# Nanobody substitutions at the helix and loop surface of a methyltransferase DNA binding domain

## The covered surface

The binder covered a short helix and its flanking loops, a surface with an exposed leucine toward one end and acidic side chains toward the other. The target was the methylated-DNA-[protein]-cysteine S-methyltransferase DNA binding domain-containing protein of a Gammaproteobacteria bacterium, and the binder was a nanobody (VHH). All structures and binding effects were predicted by computation, and none was measured.

Target sequence: MKQSTENRKAVWSVIAQIPYGKVATYGQIATLAEIPGHARFVGHLLANLPDSSSLPWHRVVNSGGRITNPNSLAQAARLEDENVSCRDNRVSLKMHHWKL

Starting binder sequence: EVQLVESGGGLVQPGGSLRLSCAASGYTFSLLSMGWYRQAPGKGREFVAAITTGGSTNYADSVKGRFTISRDNSKNTVYLQMNSLRAEDTAVYYCAAVVRGRRGKQYWGQGTQVTVSS

This is the structural model for those sequences.
Amino acid sequence: MKQSTENRKAVWSVIAQIPYGKVATYGQIATLAEIPGHARFVGHLLANLPDSSSLPWHRVVNSGGRITNPNSLAQAARLEDENVSCRDNRVSLKMHHWKL
Amino acid sequence: EVQLVESGGGLVQPGGSLRLSCAASGYTFSLLSMGWYRQAPGKGREFVAAITTGGSTNYADSVKGRFTISRDNSKNTVYLQMNSLRAEDTAVYYCAAVVRGRRGKQYWGQGTQVTVSS
């Protein structure tokens, strides 16, 4: 219970730090949140975010750069607002991957 | 404020085609990213296709190559051309919109029924 709450907070903290115009993969977020190998947990948290959330959930993509959020209209639109082209459900990781 | 009205649904045989339209009003159309979702009975609403203000298109894997989204800014209308229809495409189709640069509400139409049956 408390471990899951701590993991959730860590994931949200990492997502909040993804810079404007950059994207991160689910696995990268899991690693940065100190739960490597738990990319599915990250995906589950994002899928259950309220529509009113201010977290930059749109900046999270899969390892191939594909947008997979159930609200793909909003994800693609928000990425385009940041000059991150999302064509055929994919963004360029070469151009936009958040590098630490 | 943004209002969306779908049309063009109907009954079609497998392998057939339909073209859905969604007329938008109440906001500057060129600042709307537009999309289509669908909901089959007893299932959740699922993404079908999107076209952004910049014209980029995105499709669900299940419809890629068969459906084409397009927009006509002079008519304030988004279209969904549906080809090679299958029984699993049967659903209520909803038009959706988001306003460029806003983190607000996603707007929805009332839906139009598409039924693919012999």

Numbering runs sequentially along each chain and follows no antibody scheme. Initially, binder Tyr37, Ala50 and Val98 surrounded target Leu73. The binder's second complementarity-determining region (CDR2) met target Glu80 and the loop from Cys86 to Asn89, while CDR3 reached target Arg78 and Asp81. Every substitution below was in the binder, and each candidate was compared with the working design, the best obtained up to that point.

## The CDRs around the helix

The first candidate combined Asn58 to Arg in CDR2 with Arg103 to Leu in CDR3, and was predicted to be severely damaging. No reliable binding arrangement emerged. Asn58 had hydrogen-bonded to the backbone of target Cys86 and Asn89, a fit that a long arginine may not reproduce. Arg103 had faced like charges on target Arg59 and Arg78, but any benefit from removing that repulsion could not be separated out.

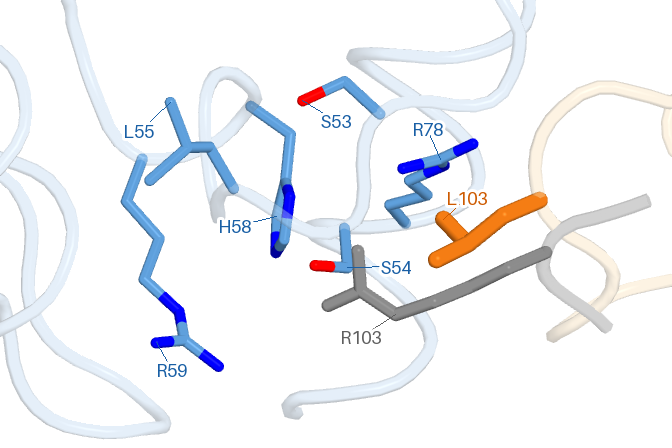
Arg103 to Leu, laid onto the earlier pose near target Arg59 and Arg78, with the old side chain gray, the new one orange and target residues blue. The close-ups each come from a single predicted structure, whose polar contacts are dashed; some don't hold up in repeat predictions, and the text doesn't count them.

Pairing Ser33 to Asp in CDR1 with Ala50 to Leu in CDR2 gave a predicted loss. Ser33 had only grazed target Leu73 and Ala77, whereas Asp33 rested against Ala77. Leu50 kept the contact with target Leu73 and added Ala76. However, the binder shifted, and its Tyr37 lost contact with target Asn71 and Leu73, which may have outweighed the additions.

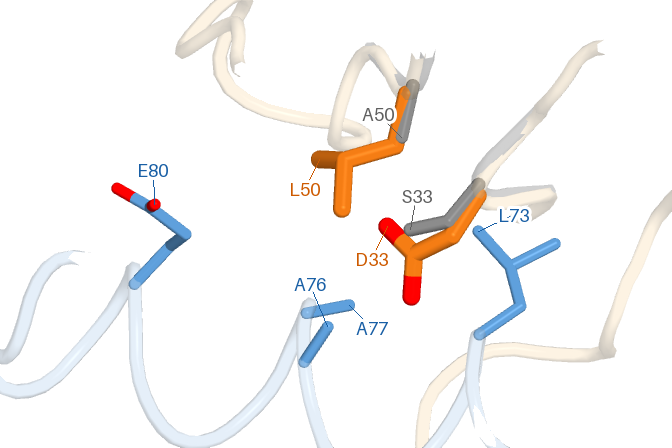
Ala50 to Leu and Ser33 to Asp near target Leu73, Ala76, Ala77 and Glu80, with the old binder laid onto the new pose.

Ser33 to Asp alone was predicted to destabilize the complex greatly. Like serine, the aspartate scarcely reached target Leu73 and Ala77, but the binder moved, separating its Ala50 from Leu73 and breaking the hydrogen bond from its Tyr37 to target Asn71. A negative charge plausibly suited neither these nonpolar neighbors nor the nearby target Glu80 and Asp81.

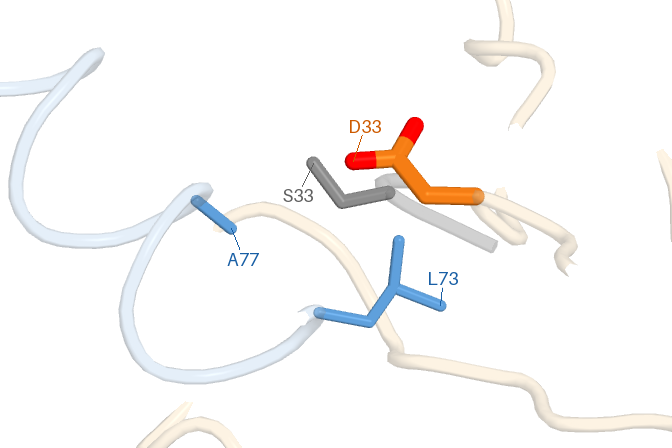
Ser33 to Asp beside target Leu73 and Ala77.

For Gly35 to Pro in CDR1 with Tyr59 to Phe in CDR2, the predicted effect was strongly negative. The complex could not be modelled with confidence. Gly35 had lain at the edge of target Leu73, where proline could crowd the interface or distort the binder's strand. Tyr59 had bonded to target Asn89 through its backbone, which phenylalanine retains, making proline the likelier cause.

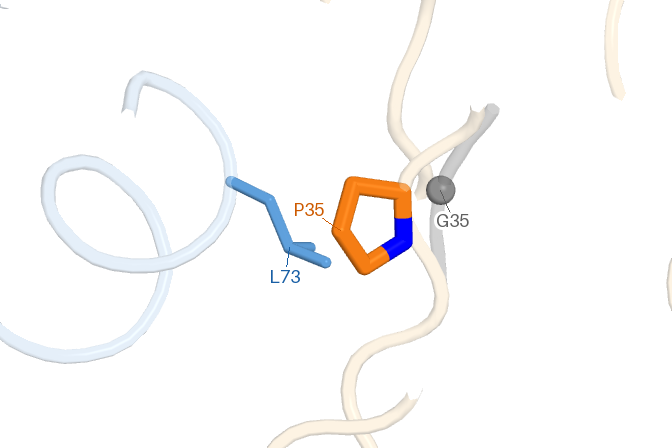
Gly35 to Pro, laid onto the earlier pose beside target Leu73.

Ser33 to Leu, together with Thr57 to Ser in CDR2, was predicted to diminish binding sharply. The binder's placement became uncertain. A branched, nonpolar leucine may have fitted poorly where serine had skirted target Leu73 and Ala77. Serine could in principle keep the backbone bond from Thr57 to target Asp88, but neither substitution was tested alone.

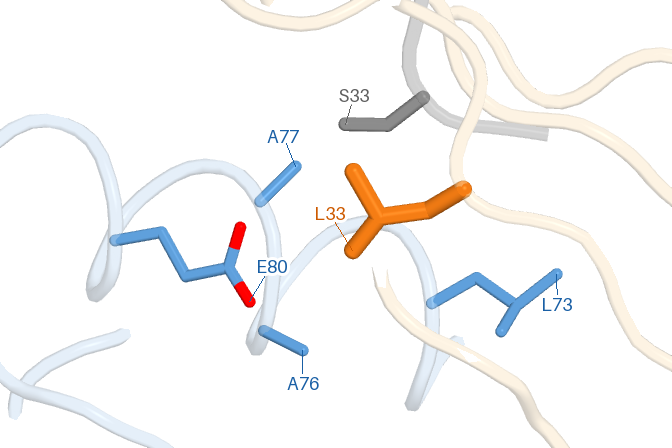
Ser33 to Leu near target Leu73, Ala76, Ala77 and Glu80.

A candidate carrying Ser33 to Val and, in CDR3, Ala97 to Ser was predicted to destabilize the complex. Val33 gained contact with target Ala77, while position 97 remained marginal to target Leu73. The binder again shifted, losing the contacts of its Tyr37, Phe47 and Ala50 with target Asn71, Ser72 and Leu73, respectively. The starting design remained the working design.

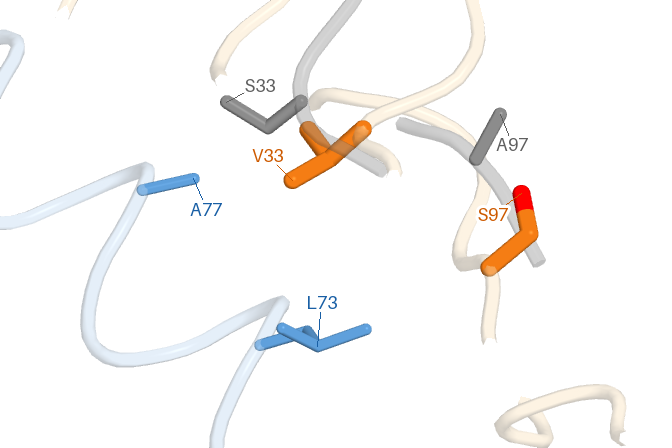
Ser33 to Val and Ala97 to Ser beside target Leu73 and Ala77.

## CDR2 and CDR3 along the charged edge

Thr57 to Ile was predicted to be advantageous and entered the working design. The backbone hydrogen bond to target Asp88 persisted, and binder Thr53 gained a hydrogen bond to target Glu80. Isoleucine made no new contact itself, so its effect was probably indirect, perhaps through its preference for an extended backbone.

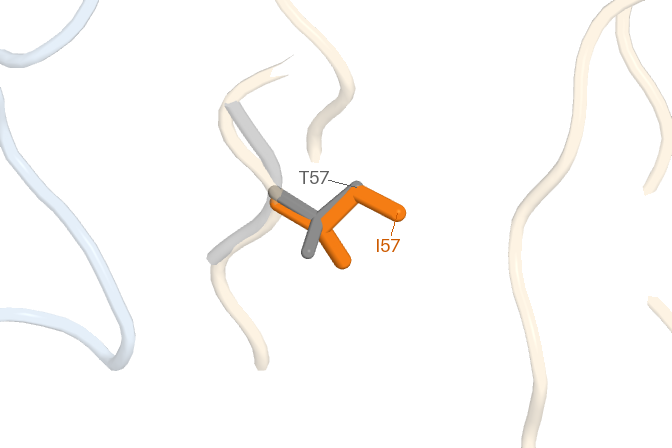
Thr57 to Ile, with no target residue close enough to be drawn.

Thr53 to Glu with Ser56 to Gly, both in CDR2, was predicted to be tolerated, without a clear gain, and was not retained. Glu53 exchanged a hydrogen bond to target Glu80 for like-charge proximity to Glu80 and Asp81. Position 56 stayed peripheral, but binder Gly55 gained a backbone bond to target Arg87, possibly offsetting the repulsion.

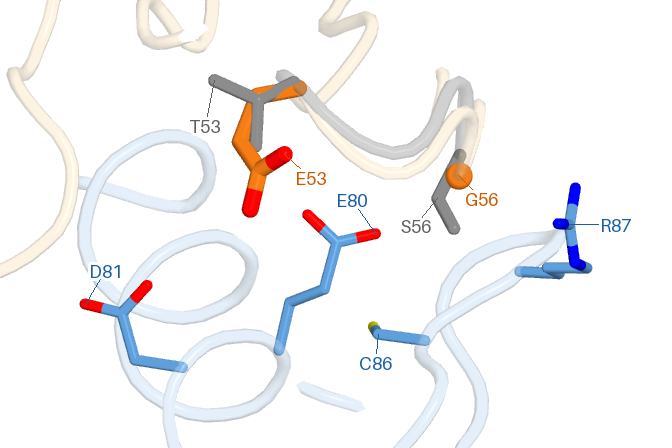
Ser56 to Gly and Thr53 to Glu near target Glu80, Asp81, Cys86 and Arg87.

The predicted effect of Arg103 to Lys was neutral, and the working design stayed unchanged. Arginine had sat near the positive charges of target Arg59 and Arg78. Lysine, although also positive, lay against Arg78 and bonded to it through the backbone, suggesting some latitude at this position.

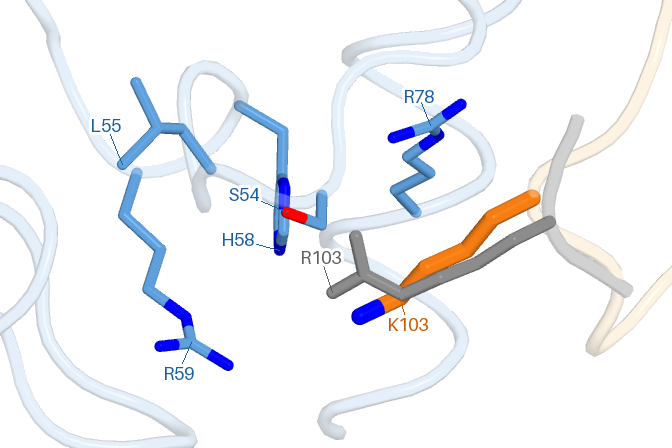
Arg103 to Lys near target Arg59 and Arg78.

Asn58 to Arg and Arg103 to Leu, now on the Ile57 background, again produced a large predicted loss. No dependable pose was found. As before, the pair removed the compact amide that had bonded to the backbone of target Cys86 and Asn89, although the leucine could also have contributed.

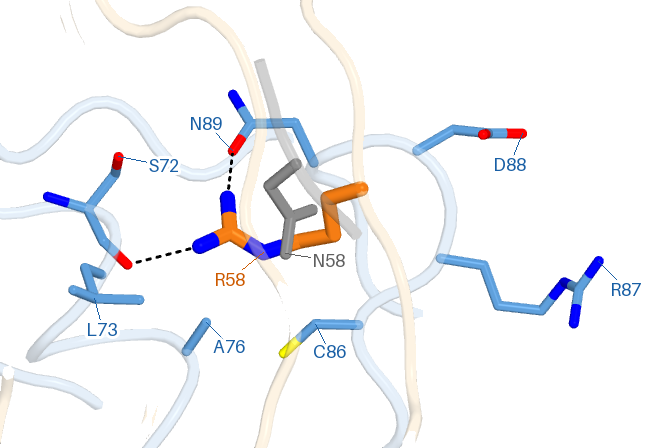
Asn58 to Arg near target Cys86, Arg87, Asp88 and Asn89.

Gly54 to Arg with Tyr59 to His, both in CDR2, was predicted to boost binding, and both were carried forward. Arg54 kept glycine's backbone bond to target Glu80, leaned against that residue and added a hydrogen bond to target Asn83. His59 preserved the backbone bond to target Asn89. A positive side chain plausibly suited this acidic edge, but its contribution was not isolated.

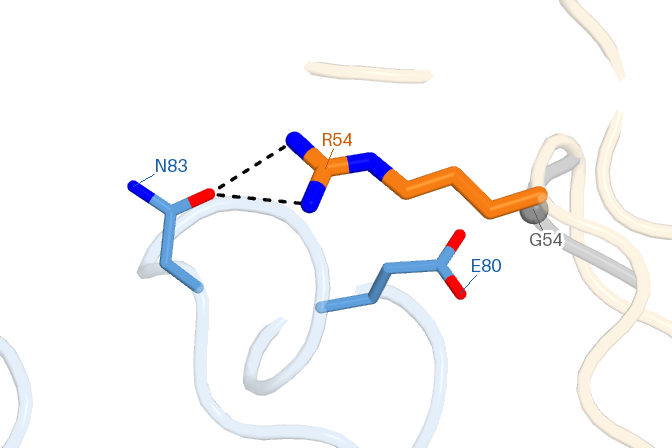
Gly54 to Arg beside target Glu80 and Asn83.

## The helix face and its neighboring loop

Gly35 to Ala with Gly101 to Phe in CDR3 was predicted to be highly damaging. The modelled complex was unreliable. Gly35 had bordered target Leu73, and Gly101 had made a backbone bond to target Asp81. Either site may have needed the small size or flexibility of glycine.

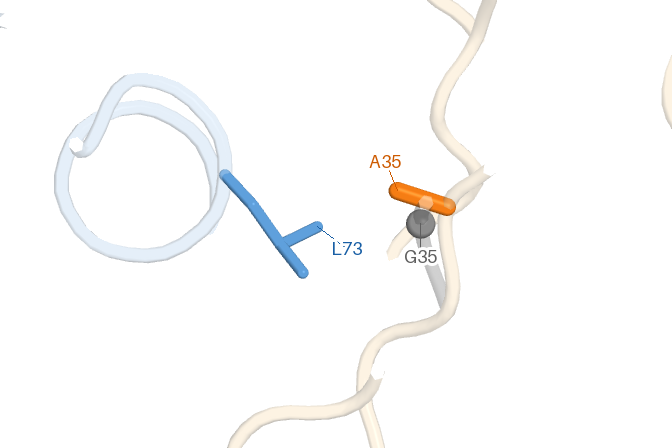
Gly35 to Ala beside target Leu73.

A predicted loss followed Arg54 to His, Asn58 to Trp and Arg103 to Gln. His54 still engaged target Glu80 but no longer Asn83, and Gln103 stayed against target Arg78 without the charge repulsion. Trp58 spread over a nonpolar patch including target Ile67, Leu79 and Val91, but gave up asparagine's bonds to the loop backbone. The bonds from binder Ile57 to target Asp88 and binder Tyr37 to target Asn71 also disappeared. The added burial apparently did not repay these losses.

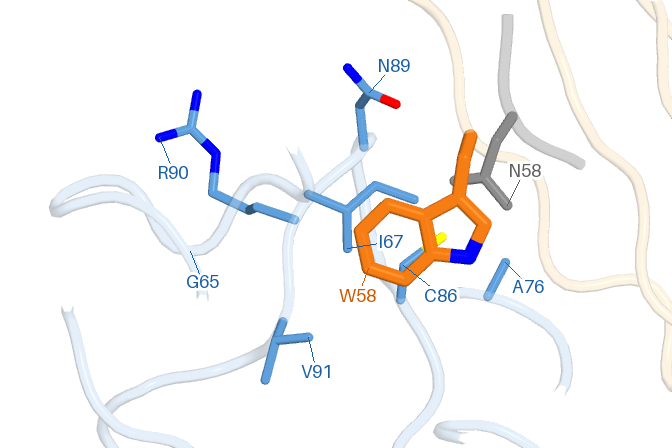
Asn58 to Trp among target Ile67, Ala76, Cys86, Asn89, Arg90 and Val91.

Combining Gly35 to Leu, Arg54 to Ile and, in CDR3, Arg100 to Thr was predicted to destabilize the complex severely. No trustworthy arrangement was obtained. Isoleucine could not supply arginine's side-chain bond to target Asn83, while Arg100 had only brushed target Asp81. Leucine may have crowded target Leu73, consistent with the other replacements of Gly35, although each came with additional substitutions.

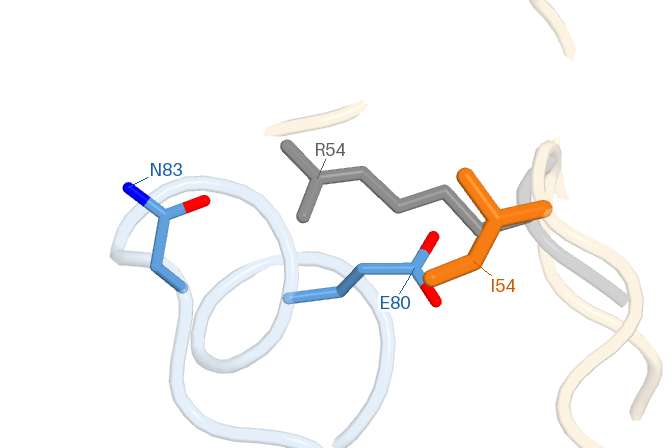
Arg54 to Ile, laid onto the earlier pose near target Glu80 and Asn83.

The predicted effect of Ala50 to Ser with Thr52 to Ser in CDR2 was negative. The more polar Ser50 largely lost contact with target Leu73. Ser52 kept the hydrogen bond to target Glu80 but, lacking threonine's methyl group, no longer nestled against Ala76 and Glu80. Binder residues 53 and 54 also lost bonds to Glu80, suggesting that the small nonpolar groups had helped seat CDR2.

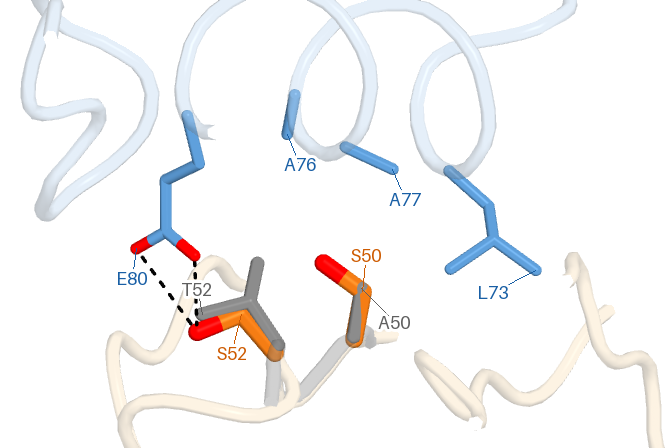
Thr52 to Ser and Ala50 to Ser near target Leu73, Ala76, Ala77 and Glu80.

Ser33 to His, Thr53 to Val and Arg103 to Pro together were predicted to stabilize the complex, and all were retained. Where serine had made only glancing contact, His33 lay against target Ala77 and Glu80 and hydrogen-bonded to Asp81. Unlike aspartate, leucine or valine, histidine offers a flat ring that can donate a hydrogen bond, which may explain its fit. Val53 bonded to target Glu80 through its backbone, and Pro103 kept contact with target Arg78 without a like charge. Their individual contributions remained unresolved.

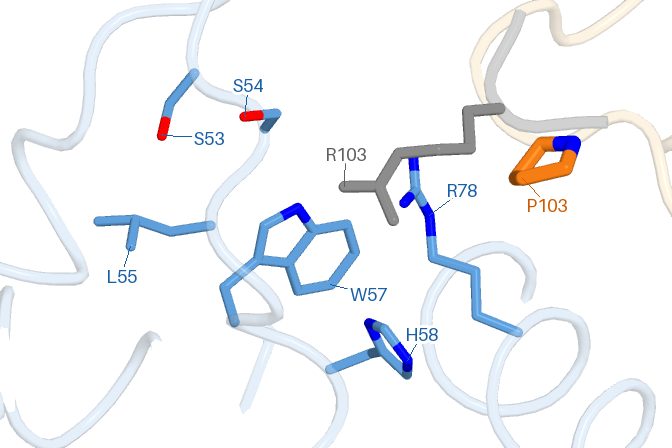
Arg103 to Pro near target Ser54, His58 and Arg78.

## The complete interface

This last candidate was the best overall, with a confidently modelled interface and a large predicted gain over the start. It carried His33, Val53, Arg54, Ile57, His59 and Pro103. Its Arg54 still engaged target Glu80, although the bond to Asn83 was absent.

Final binder sequence: EVQLVESGGGLVQPGGSLRLSCAASGYTFSLLHMGWYRQAPGKGREFVAAITVRGSINHADSVKGRFTISRDNSKNTVYLQMNSLRAEDTAVYYCAAVVRGRPGKQYWGQGTQVTVSS

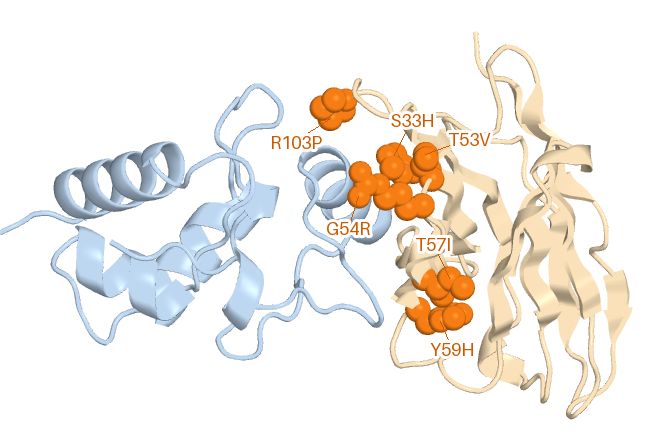
The whole final complex, with the target pale blue, the binder pale orange and side chains that differ from the start as orange spheres.

## What the target wants from a binder

Around target Leu73, the predictions favored a close nonpolar fit from binder Tyr37, Phe47, Ala50 and Val98, with Tyr37 also bonding to target Asn71 and with glycine kept at position 35. At target Glu80 and Asp81, they favored hydrogen-bond donors: His33, Thr52 and the backbones of Val53, Arg54 and Gly101. The target loop was best met by the compact amide of Asn58 and the backbones of residues 57 and 59, with isoleucine preferred to threonine at 57. Binder Asp61 supplied a salt bridge to target Arg66, and uncharged Pro103 suited the neighborhood of target Arg78.

The predictions disfavored aspartate at binder position 33. With less certainty, because these substitutions came in combinations, they also disfavored aliphatic side chains at 33, any enlargement at 35 or 101, bulky replacements of Asn58, and serines at 50 and 52. Added contact was generally unfavorable when it came with a displaced binder or broken hydrogen bonds.